Mutations of an antibody Fv against the co-chaperone p23

The target is p23 from a grass of the PACMAD clade, a co-chaperone that works with Hsp90. The binder is an antibody Fv, a VH paired with a VL, numbered sequentially along each chain.

p23 sequence: MIYAGWLCSPHPSTRWTQHSGFVFIVIEAPAAKDIKCILSPDGHFKFCAMGDDDLSYELDLELFDAINLEESKLTVGPRHITYLIKMADPKWWKRLLKEEGKPPAFLKIDSVSLS

Starting VH and VL: VH: QVQLVQSGAEVKKPGASVKVSCKASGYTSLFNLISWVRQAPGQGLEWMGVILNDLLKLYAQKLQGRVTMTTDTSTSTAYMELRSLRSDDTAVYYCARDSYDGMGVWGQGTTVTVSS VL: DIQMTQSPSSLSASVGDRVTITCRASEDIDDGLSWYQQKPGKAPKLLIYAADNLQTGVPSRFSGSGSGTDFTLTISSLQPEDFATYYCQQRDTLPTFGQGTKLEIK

Predicted complex (target, then binder):
């Protein structure tokens, strides 16, 4: 039933951290297929993939600042997709997203104190 | 909770190498960034570098060429090797789990003494 | 490398005192600064991250402030267990620590 899958296009659980001018994003997408991940130099990040049982994953994020695409690296694992993103201007990001305020529920900081 | 346990104290001669291990146990995050920090006797903290498996290795500029950091994911162990040791490398060496909120979990420290 | 300069290098204070320790960065680091406490013979302990966020489990008498180049750690009412050395660390680029501030209790 395509309509139910379309309506249930959940945002995958996503964690992020930063270190030394890099942003690390991990997307939980078990058994993801047909992965499309687009990162623009201005910090626009789009992700979509097909999962099990007609589940689809979608993200559309405006990152805090510009990035260096050539020095960024995408790694696809069996349960996780990891994006190591180099900042265009290496500096501390107060938040992952350009938009201020409470982050979406699917997006969490990868904190040592929470592991 | 995460716990980091480091290898025991070492005594080395100038020109030798030392390899310190840092074994993680307990729950781990999706990222396991390990930073290494050293502290010479009576001195402050000095950041040495950070490793995330084979995705990222960054070293302090002063240590470039003398330090190598590696991991063994099958044993959840990080390693720091410092070569061409000098007397001013005498320090306590710490590993720490590093993340957005800083270095929140630290190993107990490994004393390395370099003397002739 | 971004240099971090702490003031004072050492400080004596009495239980109940308000204590202020400062940290200055050689470059604008926005709020990418953490504070650590280290007691003799022990590993450092994270107190504050991103300039003013209190780490879980740290007493509320600790607070941080500042942005850009000038940062402050404040202990509002000093307790006997606060005797330690305090370090700031910039996290804007490759991390570097301040030289430390030793807090002694009179």
């Amino acid at each position: 039933m395509i309509y139910a899958g379309w309506l249930c296009s959940p945002h995958p659980s996503t964690r992020w951290t930063q270190h030394s001018g890099f942003v690390f994003i991990v997307i939980e997408a078990p058994a993801a297929k047909d992965i499309k991940c687009i990162l623009s130099p201005d910090g626009h990040f789009k992700f979509c993939a097909m999962g099990d049982d007609d589940l689809s994953y979608e993200l559309d994020l405006e990152l805090f600042d510009a990035i260096n695409l050539e020095e960024s690296k995408l790694t696809v694992g069996p349960r996780h997709i990891t994006y190591l993103i180099k900042m265009a201007d290496p500096k501390w990001w107060k938040r992952l997203l350009k938009e201020e305020g409470k982050p979406p529920a699917f997006l969490k900081i990868d904190s040592v104190s929470l592991s | 909770q995460v716990q980091l346990v480091q290898s025991g104290a070492e005594v080395k001669k100038p020109g030798a190498s030392v390899k310190v291990s840092c074994k993680a146990s307990g729950y781990t995050s999706l990222f396991n960034l390990i930073s290494w920090v050293r502290q010479a006797p009576g001195q402050g903290l000095e950041w040495m570098g950070v490793i995330l498996n084979d995705l990222l290795k960054l070293y302090a500029q002063k240590l470039q060429g003398r330090v190598t950091m590696t991991t063994d994911t099958s044993t959840s162990t990080a390693y720091m090797e410092l070569r061409s040791l000098r007397s001013d490398d005498t320090a306590v060496y710490y590993c720490a789990r590093d993340s957005y909120d800083g270095m929140g979990v630290w190993g107990q420290g490994t004393t390395v003494t370099v003397s002739s | 490398d971004i240099q971090m300069t702490q003031s004072p290098s050492s400080l004596s204070a009495s239980v109940g005192d308000r204590v202020t320790i400062t940290c200055r960065a050689s470059e604008d680091i926005d709020d990418g600064l953490s504070w650590y406490q280290q007691k003799p013979g022990k590993a450092p302990k994270l107190l504050i991250y991103a300039a003013d966020n209190l780490q879980t489990g740290v007493p509320s008498r600790f607070s941080g402030s500042g942005s850009g180049t000038d940062f402050t750690l404040t202990i509002s009412s000093l307790q006997p267990e606060d005797f330690a050395t305090y370090y700031c660390q910039q996290r804007d680029t490759l991390p570097t620590f301040g030289q430390g501030t030793k807090l002694e209790i009179k």

Everything said here about structure or binding comes from computer prediction, not from experiment.

The site on p23 has three parts. One is a strand surface with exposed hydrophobic and aromatic residues, among them W16, H19, F22, F24, V26 and L84. Beside it lies a loop carrying K91, W92 and K94, and next to that a polar tail running from D110 to S115. In the starting design, VH L30, F31, L33, L52, L56 and L58 covered the strands. VH Y100 reached p23 W16, Q18, W92 and I109, VH D101 hydrogen-bonded to p23 S111 and S113, and the VL sat mostly over the K91-K94 loop.

The first mutant, VH G102->Y + VL D92->Q, was predicted to bind far worse than the starting design, which stayed the running best. VH G102 had only brushed p23 V112, while VL D92 had lain against p23 K91 and its side chain had hydrogen-bonded to the backbone of p23 W92. The mutant gave no reliable placement, so its new contacts cannot be read. Tyrosine is much larger than glycine, and crowding at VH 102 is a plausible cause, though the two mutations were not separated.

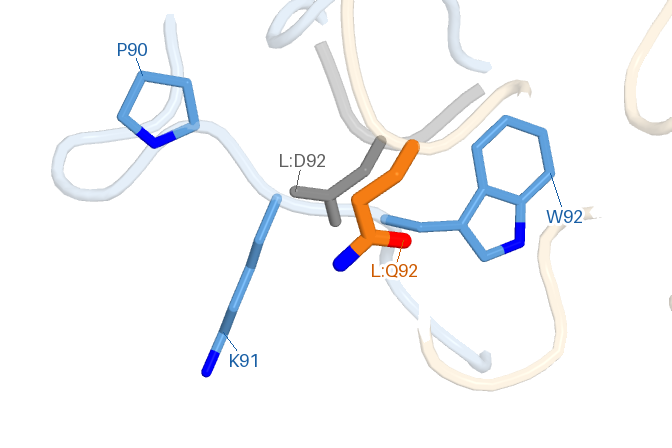
Close-up of VL D92->Q near p23 P90, K91 and W92, with the old side chain in gray, the new one in orange and the target's residues in blue. The close-ups each come from a single predicted structure, whose polar contacts are dashed; some don't hold up in repeat predictions, and the text doesn't count them.

VH Y27->N + F31->T + D98->H + G104->W was computed to be strongly unfavorable, and the running best did not change. VH F31 had been the main contributor here, resting against p23 T17, F24, I25, V26 and D110, while VH D98 had hydrogen-bonded to p23 H19. VH Y27 and G104 had made only slight contact, with p23 S115 and V112. Again no dependable pose emerged. Threonine is smaller and more polar than phenylalanine, so it may have covered the hydrophobic p23 surface poorly, but any of the four mutations could have contributed.

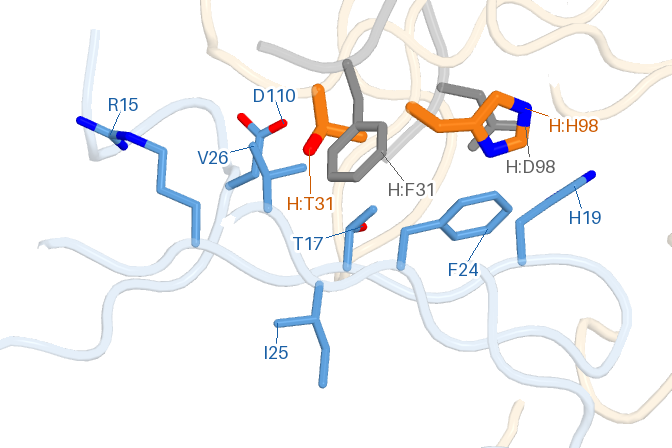
Close-up of VH F31->T and D98->H with p23 R15, T17, H19, F24, I25, V26 and D110.

VH S35->F + V105->L was also predicted to bind far worse, and the starting design was kept. VH S35 had grazed p23 H19, and VH V105 had rested on p23 V112. The model offered no trustworthy arrangement for either new side chain. Phenylalanine is far bulkier than serine, which may have left too little room near p23 H19.

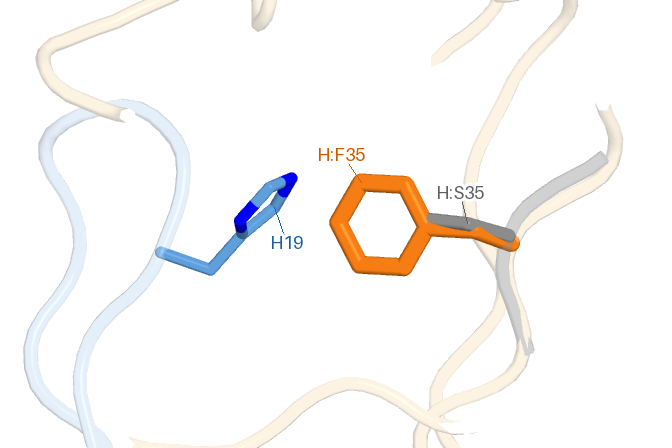
Close-up of VH S35->F beside p23 H19.

VH L30->P + F31->I was predicted to bind better than the starting design and became the running best. P30 kept the contacts with p23 V26 and H80 but gave up R15. I31 still covered p23 T17, F24, V26 and D110, losing only I25. Nearby, VH L33 gained contact with p23 H19 and VH Y100 with T17, while the hydrogen bond from the VH S99 side chain to the backbone of p23 V112 disappeared. Isoleucine is smaller than phenylalanine yet still hydrophobic, which may suit this surface; the share owed to proline is unknown.

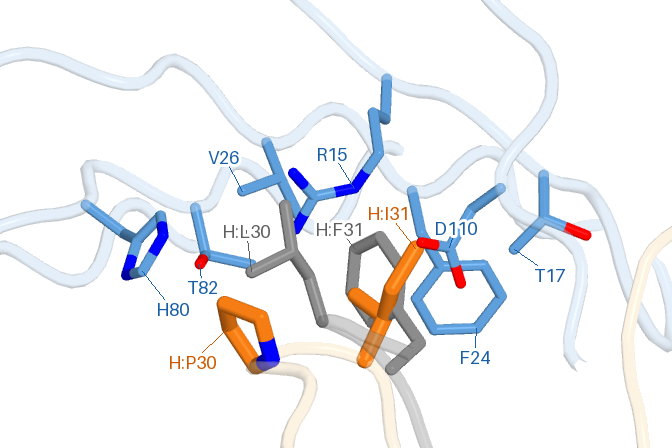
Close-up of VH L30->P and F31->I with p23 R15, T17, F24, V26, H80, T82 and D110.

VH L33->F + S99->E + VL D28->Y + Q55->N was predicted to bind far worse than this new running best, which was retained. The whole pose moved. VH L33 had touched p23 H19 and F24; F33 met T17, Q18 and H19 instead. VH E99, like S99 before it, made only light contact with the p23 tail. VL Y28 lost the backbone hydrogen bond that D28 had made to p23 K91, and VL N55 lost a slight contact with S113. VH Y100 also let go of p23 W16 and T17. The larger phenylalanine may have fitted poorly at VH 33, but four mutations came together.

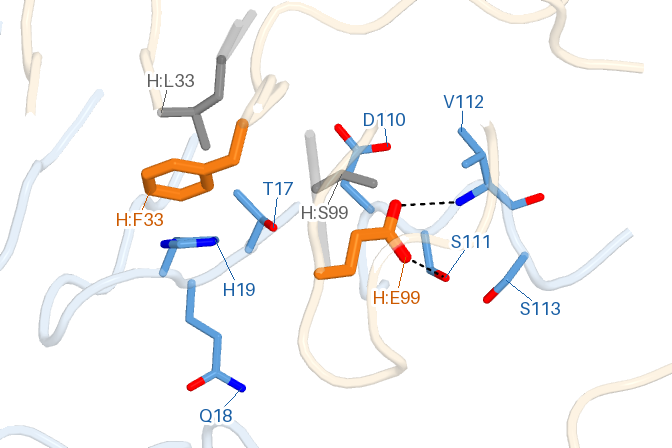
Close-up of VH L33->F and S99->E with p23 T17, Q18, H19, D110, S111, V112 and S113.

For VH I31->V + L33->W + L56->D + VL D92->S, the prediction was again far worse binding, and the running best stood. V31 kept p23 F24 and V26 but lost T17 and D110. W33 held H19 and F24 and added T17. D56 formed a salt bridge with p23 K73 and touched L84, but gave up the contacts L56 had made with F22 and F24. VL S92 kept its side-chain hydrogen bond to the backbone of p23 W92 while losing the D92 salt bridge to K91. Putting a charge at VH 56, beside two phenylalanines, is one likely cost, though not one this mutant isolates.

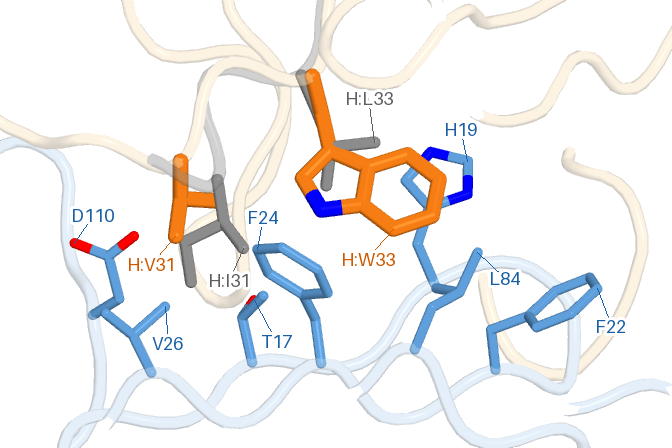
Close-up of VH I31->V and L33->W with p23 T17, H19, F22, F24, V26, L84 and D110.

VH D101->W + VL D92->F was computed to be unfavorable, so the running best was unchanged. VH D101 had hydrogen-bonded to p23 S111 and S113; W101 rested on I109 instead. VL F92 still covered p23 K91 and W92 and gained a backbone-to-backbone hydrogen bond with W92, but the salt bridge to K91 was gone. Both replacements put a large hydrophobic side chain where a small polar one had been, and that may have been a poor fit.

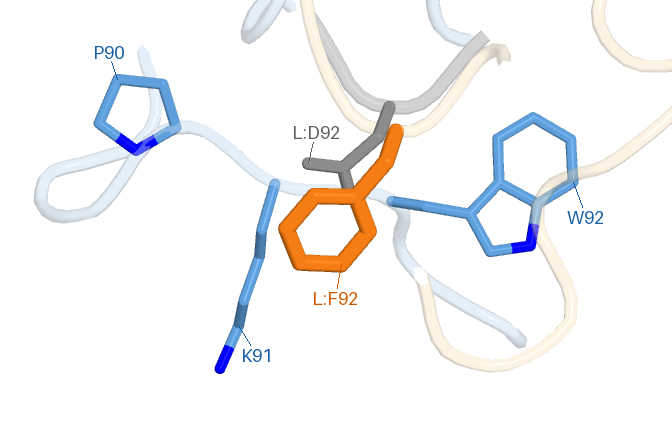
Close-up of VL D92->F with p23 P90, K91 and W92.

VH S35->I + L55->F + Y100->G + VL G32->W was predicted to bind worse, and the running best was kept. Three of the new side chains gained contact: I35 with p23 H19, F55 with F24 and T75, and VL W32 with W92 and K94. At VH 100 the opposite happened. Y100 had covered p23 W16, T17, W92 and I109 and made a backbone hydrogen bond to T17; G100 only skimmed W92 and D110. Glycine has no side chain to fill that space, which probably mattered, although three other mutations were present.

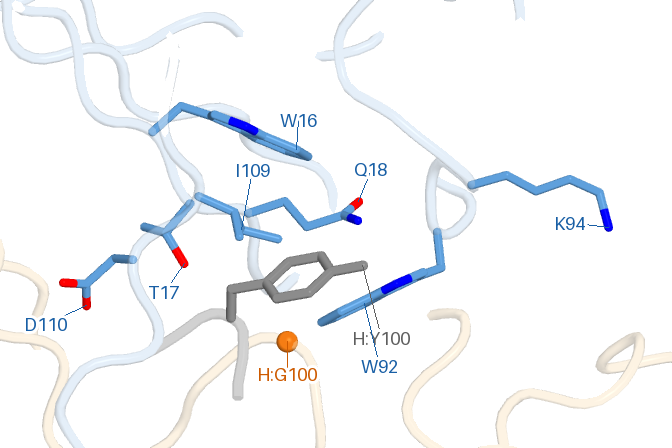
Close-up of VH Y100->G with p23 W16, T17, Q18, W92, K94, I109 and D110.

VH I31->G + VL T93->S was predicted to bind far worse than the running best, which remained in place. I31 had covered p23 T17, F24, V26 and D110, and G31 kept only light contact with V26 and D110. VL S93 still grazed p23 S20 but no longer reached P90. The likeliest reason is the loss of the hydrophobic side chain at VH 31, since the VL mutation was small and lay at a weak contact.

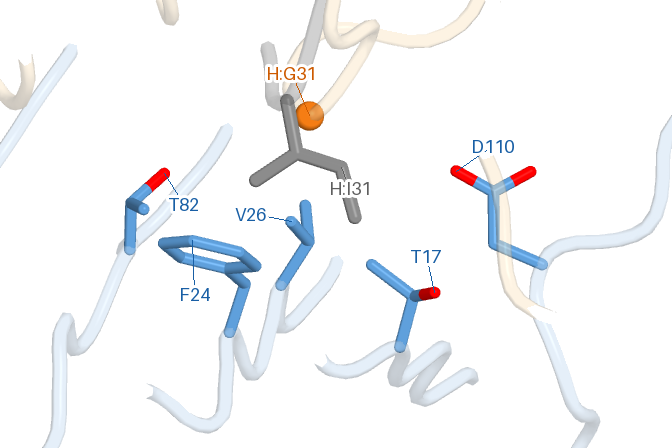
Close-up of VH I31->G with p23 T17, F24, V26, T82 and D110.

VH D101->G + VL D92->S was predicted to bind better and became the running best. On paper it lost contacts: the VH D101 hydrogen bonds to p23 S111 and S113, and the VL D92 salt bridge to K91. VL S92 kept the side-chain hydrogen bond to the backbone of p23 W92. Elsewhere, VH S99 regained its hydrogen bond to the backbone of V112 and VL D30 moved against W92, while VL D28 and D31 lost hydrogen bonds to K91 and W92. These contacts do not explain the gain, and the two mutations cannot be ranked.

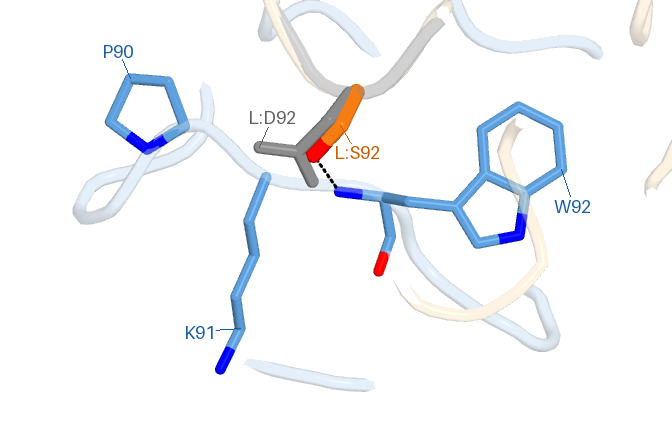
Close-up of VL D92->S with p23 P90, K91 and W92.

VH L52->N + Y100->T was predicted to bind about as well as the running best and was not carried forward. N52 still rested on p23 F24. T100 gave up W16 but kept the backbone hydrogen bond to T17, and its side chain added hydrogen bonds to T17 and to the backbone of Q18. It also stayed against Q18, W92 and I109. The new polar contacts may have offset the lost aromatic surface.

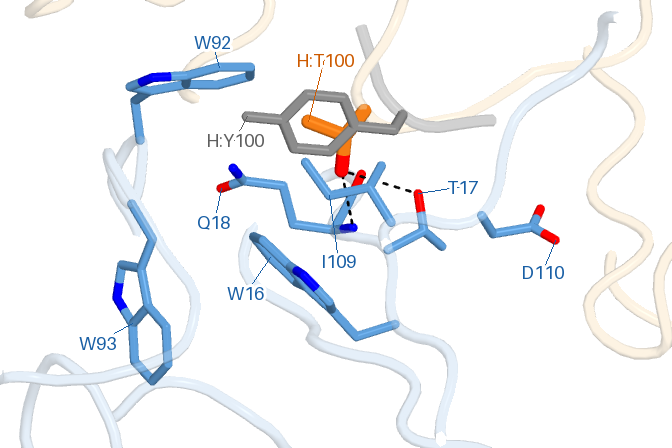
Close-up of VH Y100->T with p23 W16, T17, Q18, W92, W93, I109 and D110.

VH G102->F + VL L94->S was computed to be strongly unfavorable, leaving the running best as it was. F102 merely grazed p23 L114, where G102 had grazed V112, and VL S94 touched S20 as lightly as L94 had. The damage showed elsewhere: VH Y100 lost W16 and its backbone hydrogen bond to T17, and VH P30 lost H80. As with tyrosine, bulk at VH 102 may have disturbed the loop.

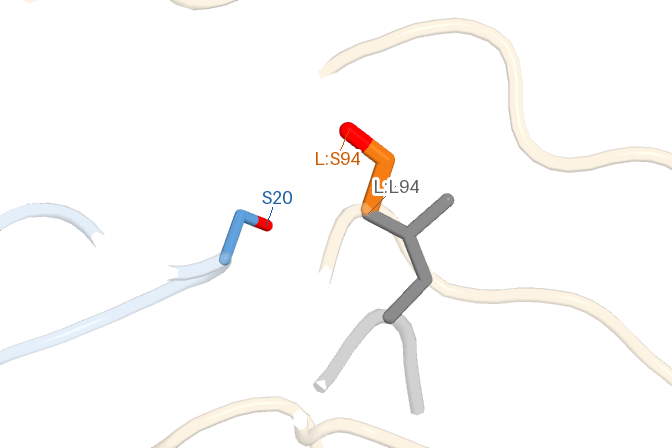
Close-up of VL L94->S beside p23 S20.

VH D54->E + L55->F + VL I29->L + T93->R was predicted to bind far worse, and the running best stayed. The pose shifted. F55 lost the light contacts L55 had made with p23 K73, T75 and L84, and VL L29 lost a slight touch on W92. VL R93 did gain a backbone hydrogen bond to S20. VH 54 had no lasting contact before or after. VH P30 came away from V26 and H80, and VH I31 from T17. The extra size of phenylalanine at VH 55 may have contributed.

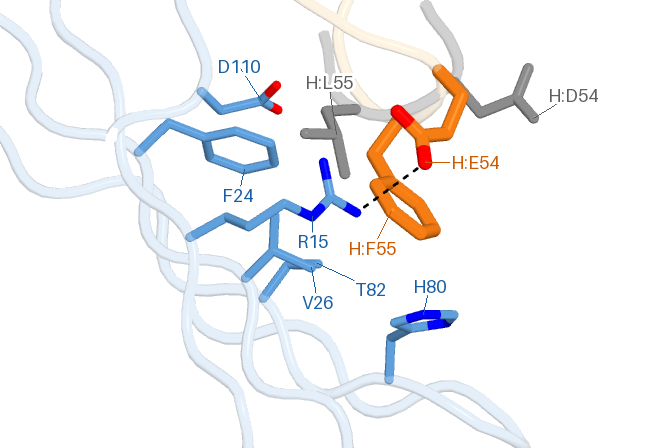
Close-up of VH D54->E and L55->F, with the old binder laid onto the new pose and p23 R15, F24, V26, H80, T82 and D110 drawn.

VH D54->N + G101->Q was predicted to make no real difference, and the running best was kept. N54, like D54, had no steady contact. Q101 settled on p23 S111 and its side chain hydrogen-bonded to the backbone of V112, but VH S99 lost its own hydrogen bond there, and VH L33 and L56 both left F24. Gains and losses may simply have balanced.

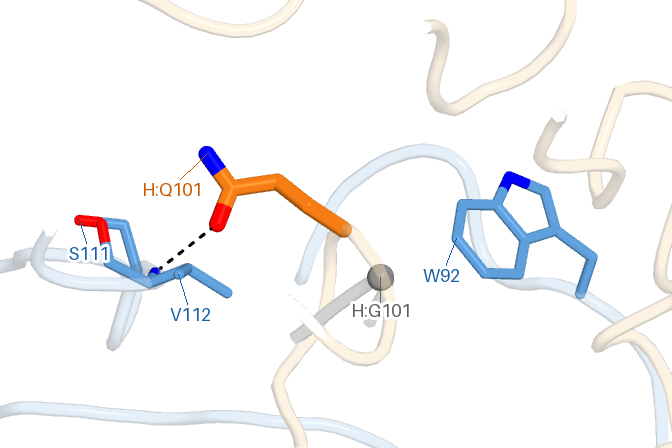
Close-up of VH G101->Q with p23 W92, S111 and V112.

VH L52->N + Y100->T + VL D31->E + L94->S was predicted to bind better than the running best and replaced it. N52 and T100 made the same contacts as when they were tried alone as a pair, with no clear change in predicted binding. The improvement therefore seems to depend on adding the VL pair. VL S94 gained a hydrogen bond to p23 S20, where L94 had only grazed it; VL E31 brushed W92 just as D31 had. The new polar contact is a reasonable explanation, but the VL mutations were not separated.

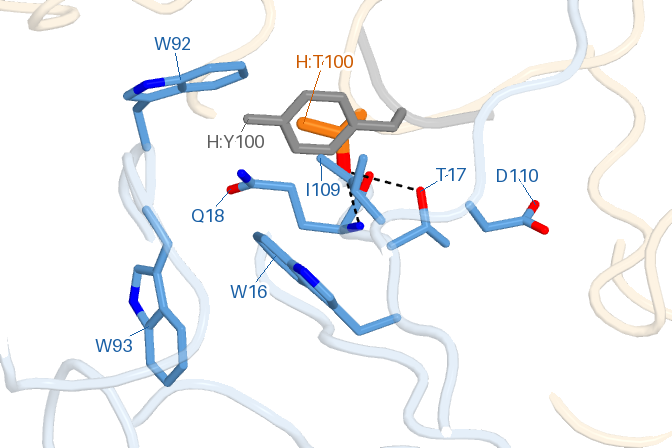
Close-up of VH Y100->T with p23 W16, T17, Q18, W92, W93, I109 and D110.

That mutant was the overall best, predicted to bind far better than the starting design. It carries VH L30->P + F31->I + L52->N + Y100->T + D101->G and VL D31->E + D92->S + L94->S.

Final VH and VL: VH: QVQLVQSGAEVKKPGASVKVSCKASGYTSPINLISWVRQAPGQGLEWMGVINNDLLKLYAQKLQGRVTMTTDTSTSTAYMELRSLRSDDTAVYYCARDSTGGMGVWGQGTTVTVSS VL: DIQMTQSPSSLSASVGDRVTITCRASEDIDEGLSWYQQKPGKAPKLLIYAADNLQTGVPSRFSGSGSGTDFTLTISSLQPEDFATYYCQQRSTSPTFGQGTKLEIK

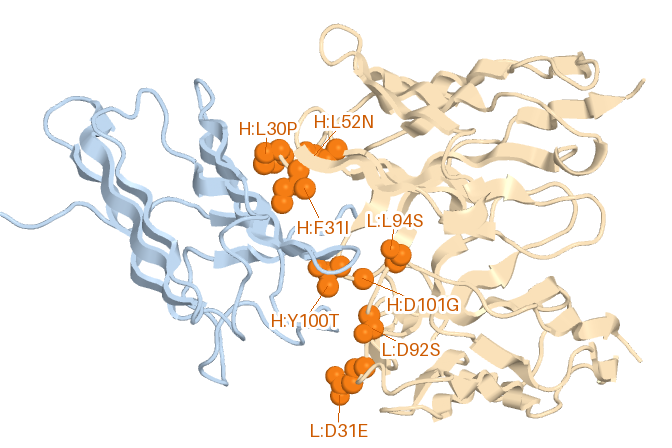
The whole final complex, with p23 in pale blue, the binder in pale orange and the side chains that differ from the start as orange spheres.

What do the predictions favor against this target? Over the p23 strands they favor a hydrophobic VH surface: P30 and I31 near V26 and F24, L33 between H19 and F24, and V50, L55, L56 and L58 around H19, F22 and F24. At VH 31, threonine, valine and glycine all appeared in far worse mutants. So did phenylalanine and tryptophan at VH 33, and aspartate at VH 56. Phenylalanine at VH 55 appeared only in unfavorable mutants. VH 52 accepted leucine or asparagine.

In the third VH loop, position 100 should fill the space between p23 T17, W92 and I109. Tyrosine and threonine both served, while glycine came with a loss. VH 101 tolerated glycine or glutamine, but tryptophan came in a worse mutant. VH 102 is best left as glycine and VH 35 as serine, since every larger residue tried there came with worse predicted binding. VH S29 and D98 supply hydrogen bonds to D110 and H19 and are worth keeping.

On the VL, the W92 loop seems to want modest polar groups: S92 on the backbone of W92, and D30 in a salt bridge with K94. Glutamine and phenylalanine at VL 92 appeared only in unfavorable mutants. VL S94 adds a hydrogen bond to S20, and A50, R91 and P95 complete the contact. Most of these mutations were tested in groups, so each preference is a lead to test singly, not a settled rule.